Side-chain choices for a nanobody against ribonuclease P protein

The protein component of ribonuclease P from Alphaproteobacteria poses a mixed chemical problem. At the site considered here, nonpolar side chains lie beside positively charged arginines and exposed loop backbone, so a binder has to cover greasy surface while accommodating polar groups.

Target sequence: MIKAPETLTKRSDFVKLNKGGKHVRAAFVIRFDRNDIGWPRIGITASKKIGNAVARNRAKRRLRAAIRACHPKLMGKAIDINIIARTNILDIAHADLIQDLTACFDLIGGESA

Starting nanobody: EVQLVESGGGLVQPGGSLRLSCAASGFTISSAFMSWVRQAPGKGLEWIGRISSSGDTAYNPSLKSLVTISRDNSKNTLYLQMNSLRAEDTATYYCARIEFRDFQFMLIWGQGTTVTVSS

All structures, and all verdicts on whether an edit helps or harms binding, are computed rather than measured. Residues are numbered sequentially along each chain, not by an antibody scheme. Each round edits the current lead, initially the starting nanobody, and only an improvement replaces it.

Should F33Y be adopted in the first round, the target is predicted to be held about equally tightly. In the binder's CDR1, Phe33 rests against target Met75 and Gly76. Tyrosine does the same, so its hydroxyl appears to add little, and Phe33 stays.

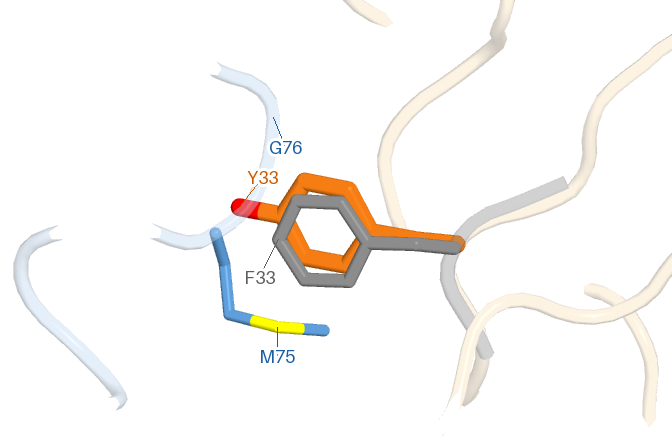
F33Y beside target Met75 and Gly76, with the old side chain gray, the new one orange and target residues blue. Only one of the repeated predictions is pictured each time, with dashes for its possible hydrogen bonds; a bond that most other predictions lack is treated as absent in the text.

Introducing F33V/R50Q sharply lowers predicted affinity. In the current lead, Arg50 of CDR2 hydrogen-bonds to the backbone of target Gly76, a residue that binder Phe33 also touches. The variant cannot be placed reliably. Both replacements are shorter and may fail to reach this loop.

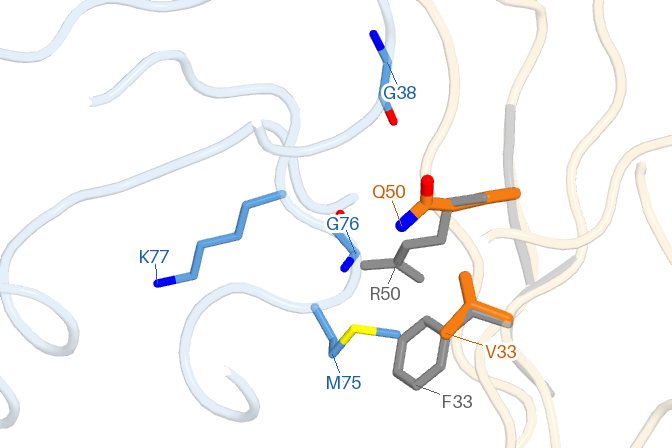
F33V/R50Q overlaid on the earlier pose, near target Met75 and Gly76.

The binder bearing I98Y is expected to stick about as well as the current lead. In CDR3, Ile98 only grazes target Met75, whereas tyrosine contacts target Trp39, Met75 and Gly76 and hydrogen-bonds to the Gly38 backbone. However, binder Arg50 loses its packing against target Gly76, perhaps cancelling the gain. Ile98 stays.

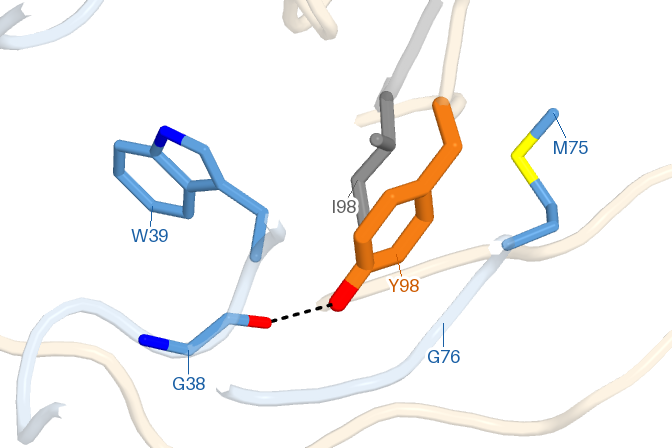
I98Y with target Gly38, Trp39, Met75 and Gly76.

For the R50H/F100H variant, the computed strength of binding shrinks greatly. The binder's Phe100, in CDR3, normally lies along target Ile67, Arg68 and His71, all helical residues. No dependable pose emerges. Histidine is more polar than phenylalanine and shorter than arginine, so either edit could be responsible.

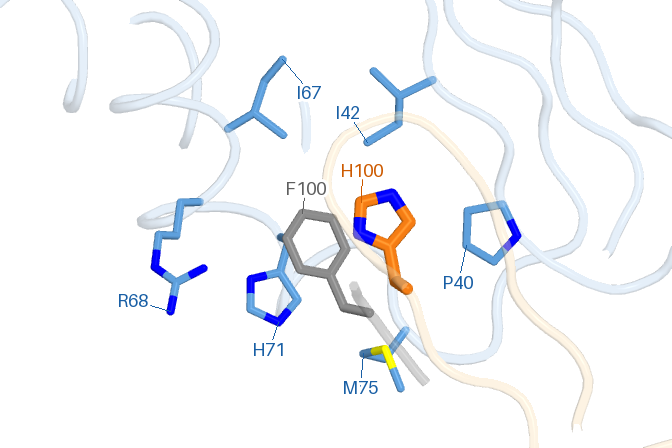
F100H overlaid on the earlier pose, near target Ile67, Arg68 and His71.

With F33N/F103Q, the target is predicted to be held more weakly. Binder Phe103 leans on target Arg64 and Arg68, whose flat charged groups and aliphatic stems can accommodate a ring. Exchanging both rings for polar amides plausibly sacrifices packing, although the variant's placement is uncertain.

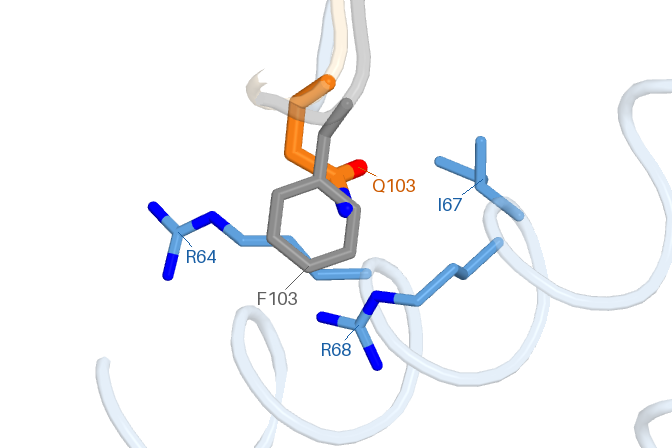
F103Q with target Arg64, Ile67 and Arg68.

Introducing I98L/F103Y raises predicted affinity, and this variant becomes the current lead. Binder Leu98 settles against target Trp39 and Met75, where isoleucine hardly reached the methionine. Binder Tyr103 keeps a ring on target Arg64, though the Arg68 contact is absent here. Leucine's different branching may fit better, but neither edit can be credited alone.

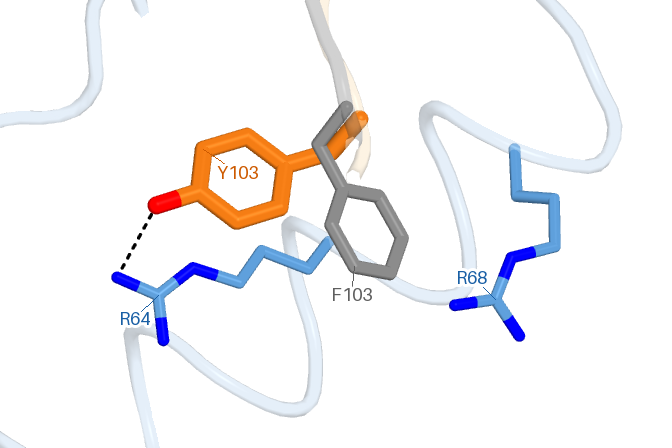
F103Y with target Arg64 and Arg68.

The binder bearing F100L/R101S is expected to stick far worse than the current lead, and its position is unresolved. Binder Arg101 only brushes target Ile2, while Phe100 covers the target helix. Losing the ring is therefore the likelier cause, though arginine could also support the loop's shape.

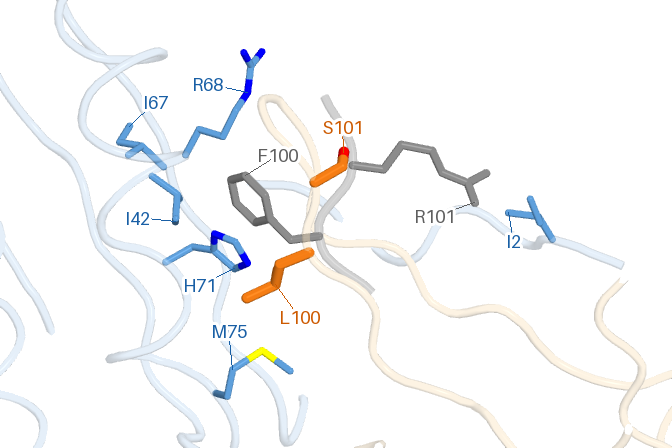
F100L/R101S overlaid on the earlier pose, near target Ile2, Ile67, Arg68 and His71.

For the S53D/M106R variant, the modelled strength of binding grows, and both edits join the current lead. Binder position 53 has no lasting target contact before or after. Met106 touches target Pro5, while its arginine replacement finds no steady partner. The contacts do not explain this gain.

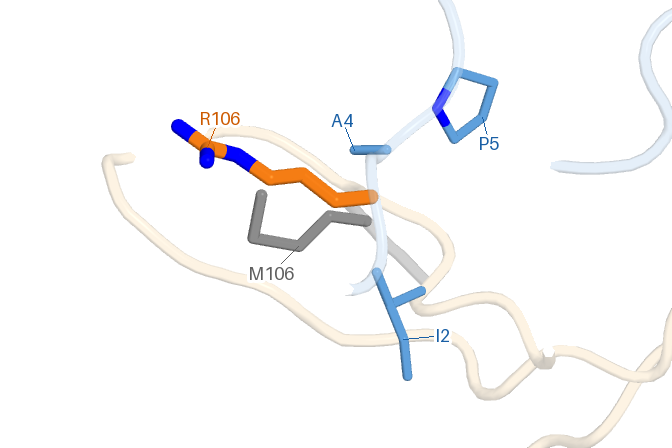
M106R with target Ile2, Ala4 and Pro5.

Should Y103K be adopted, the predicted hold on the target becomes much weaker. In the current lead, Tyr103 lies against target Arg64 and Arg68 and hydrogen-bonds to the latter. Lysine gives no trustworthy pose, probably because it removes the ring and brings positive charge toward the arginines.

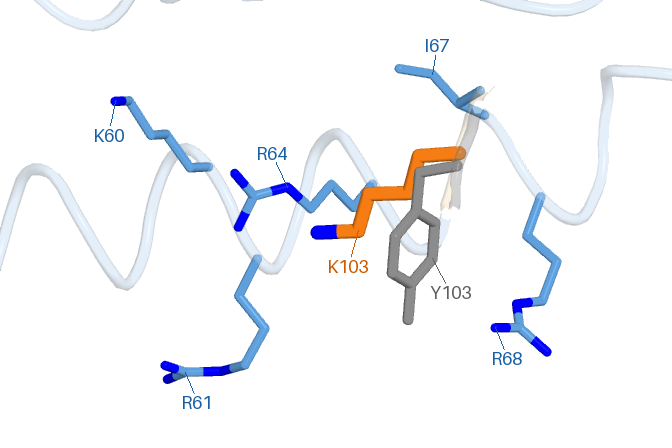
Y103K overlaid on the earlier pose, near target Arg64 and Arg68.

Introducing L98N/I108V greatly lowers computed affinity, and the binder shifts. Its Leu98 fits against target Trp39 and Met75, which asparagine merely skims. Likewise, its Ile108 rests on target Ile2, whereas valine scarcely reaches that end of the chain. Both edits appear to loosen nonpolar packing.

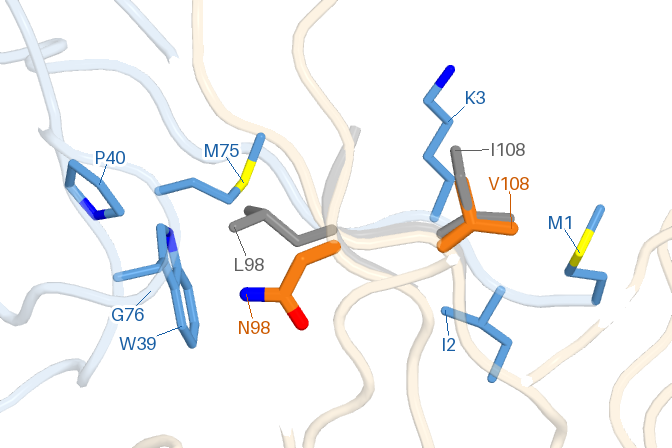
L98N/I108V with target Ile2, Trp39 and Met75.

The binder bearing F100P is predicted to stick far worse than the current lead, with no reliable placement. Proline removes the ring that covers target Ile67, Arg68 and His71. It also restricts the backbone, so lost packing and a distorted CDR3 are both plausible causes.

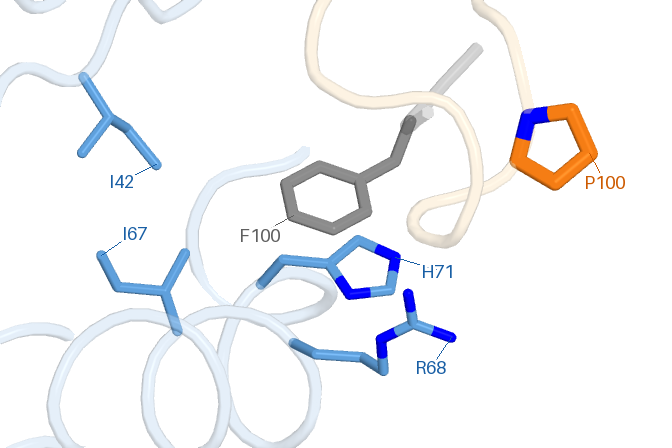
F100P overlaid on the earlier pose, near target Ile67, Arg68 and His71.

For the F33Y/R106K variant, predicted binding persists at about the same strength. Binder Tyr33 again matches phenylalanine on target Met75 and Gly76, and Lys106, like arginine, makes no steady target contact. Neither conservative edit is carried forward.

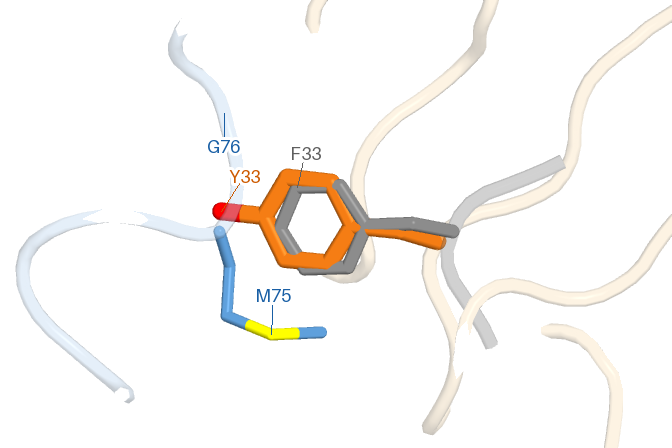
F33Y with target Met75 and Gly76.

With F100R/R106K, the target is expected to be held much more weakly, and the pose is uncertain. The previous round tolerated binder Lys106, which points toward position 100. An arginine there would replace nonpolar packing with a like charge beside target Arg68.

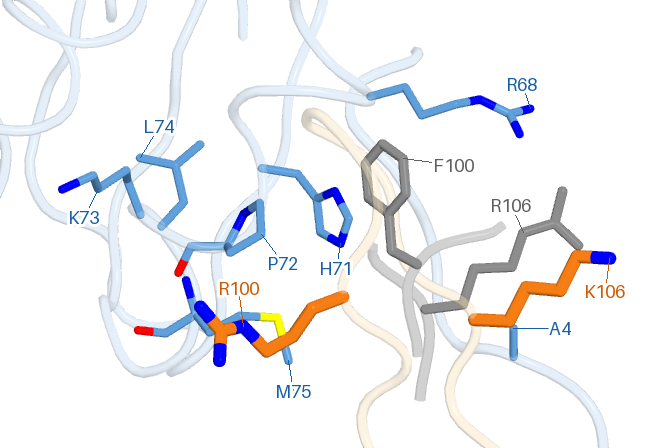
F100R/R106K overlaid on the earlier pose, near target Ala4, Arg68 and His71.

Introducing L98M/F105V lowers modelled affinity steeply. Binder Phe105 nestles among target Pro40, Ile42, His71, Leu74 and Met75, and binder Leu98 shares that methionine. The variant has no convincing pose. Valine probably underfills this largely nonpolar pocket, though the more flexible Met98 may contribute.

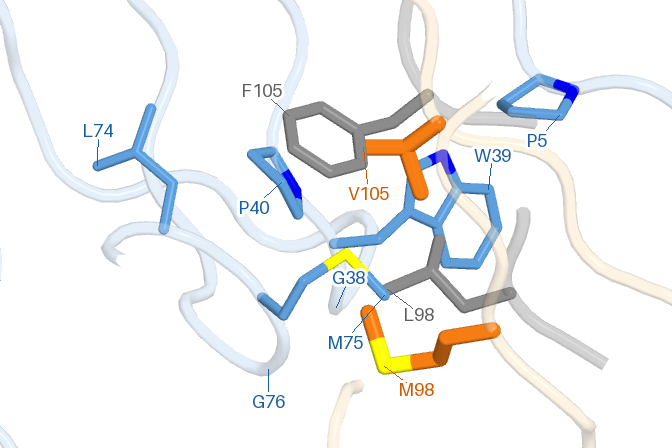
L98M/F105V with target Trp39, Pro40, Leu74 and Met75.

The binder bearing L107M is predicted to stick better than the current lead and replaces it. Both side chains contact target Trp39. Elsewhere, binder framework residues Leu45 and Tyr94 gain contact with target Ile2, while binder Gln104 loses its hydrogen bond to the target's Ile42 backbone. Flexible methionine may let the surrounding surfaces settle together more favorably.

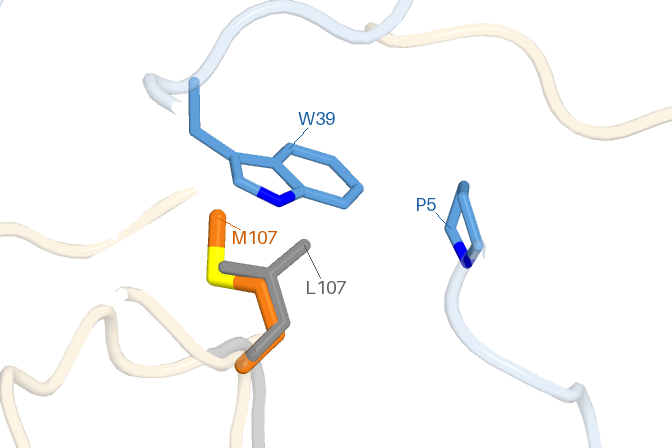
L107M with target Pro5 and Trp39.

For the F33E/M107P variant, the computed strength of binding shrinks greatly. Binder Glu33 hydrogen-bonds to target His71 instead of covering Met75 and Gly76, while Pro107 still meets target Trp39. The pose shifts: binder Trp47 moves from target Ile37 and Gly38 to Met75, and binder Arg50 loses its backbone hydrogen bond. New contacts, binder Val37 on target Trp39 and binder Phe100 on target Arg64, apparently cannot compensate.

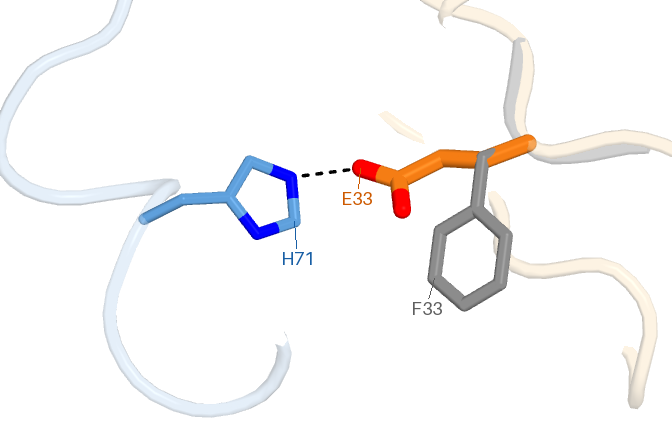
F33E near target His71, with the old binder overlaid on the new pose.

Should F100L/F105L be adopted, the target is predicted to be held far more weakly. The new contacts cannot be determined. Leucine remains hydrophobic, which suggests that the target helix, the pocket beside it, or both need a ring's size and flatness.

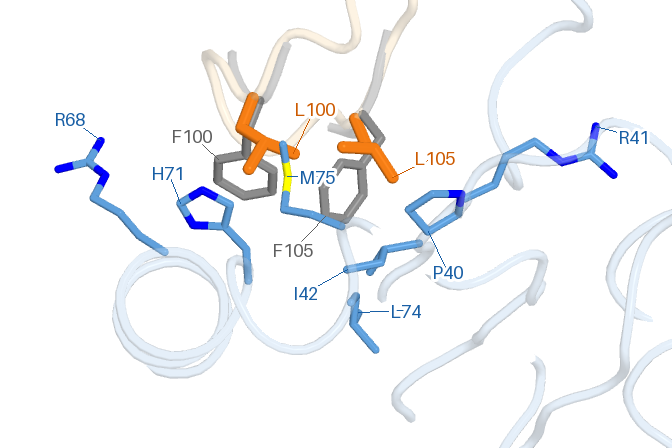
F100L/F105L overlaid on the earlier pose, near target Ile42, Arg68, His71 and Leu74.

Introducing L98F/F100L severely lowers predicted affinity and leaves the pose unsettled. In the current lead, Leu98 fits against target Trp39, Pro40 and Met75. A ring there may crowd the site, or simply fail to make up for the ring removed from the target helix.

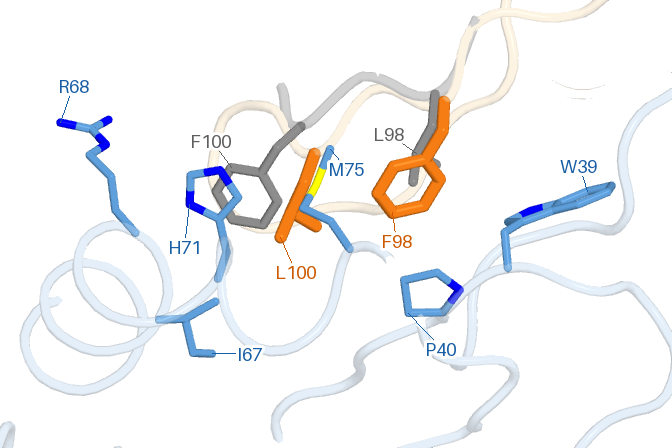
L98F/F100L overlaid on the earlier pose, near target Trp39, Pro40, His71 and Met75.

The best design of the series carries S53D/I98L/F103Y/M106R/L107M. It is predicted to bind far better than the starting nanobody, with a confidently modelled interface.

Final sequence: EVQLVESGGGLVQPGGSLRLSCAASGFTISSAFMSWVRQAPGKGLEWIGRISDSGDTAYNPSLKSLVTISRDNSKNTLYLQMNSLRAEDTATYYCARLEFRDYQFRMIWGQGTTVTVSS

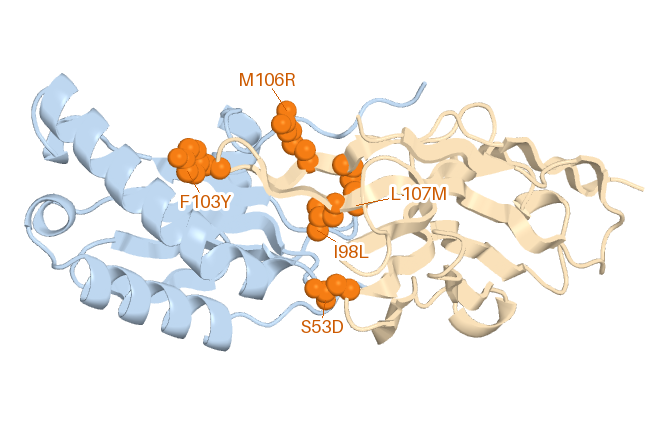
The whole final complex, with the target pale blue, the binder pale orange and side chains that differ from the start as orange spheres.

The predictions favor an aromatic CDR3: Phe100 along target Ile67, Arg68 and His71, Tyr103 against the target arginines, and Phe105 in the nonpolar pocket. Around target Trp39 they favor nonpolar binder residues, Leu98 and Met107, supported by framework Trp47 and Trp109. At target Met75 and Gly76, phenylalanine or tyrosine serves at binder position 33, with Arg50 supplying a hydrogen bond to the backbone. Binder Asp53 and Arg106 are favored as a pair, without an evident contact.

The predictions argue against shrinking the rings, placing positive charge at binder position 100 or 103, putting small polar groups on nonpolar patches, or introducing proline at CDR3 contacts. Much of this evidence comes from paired edits, so it supports the overall pattern more firmly than any one position's role.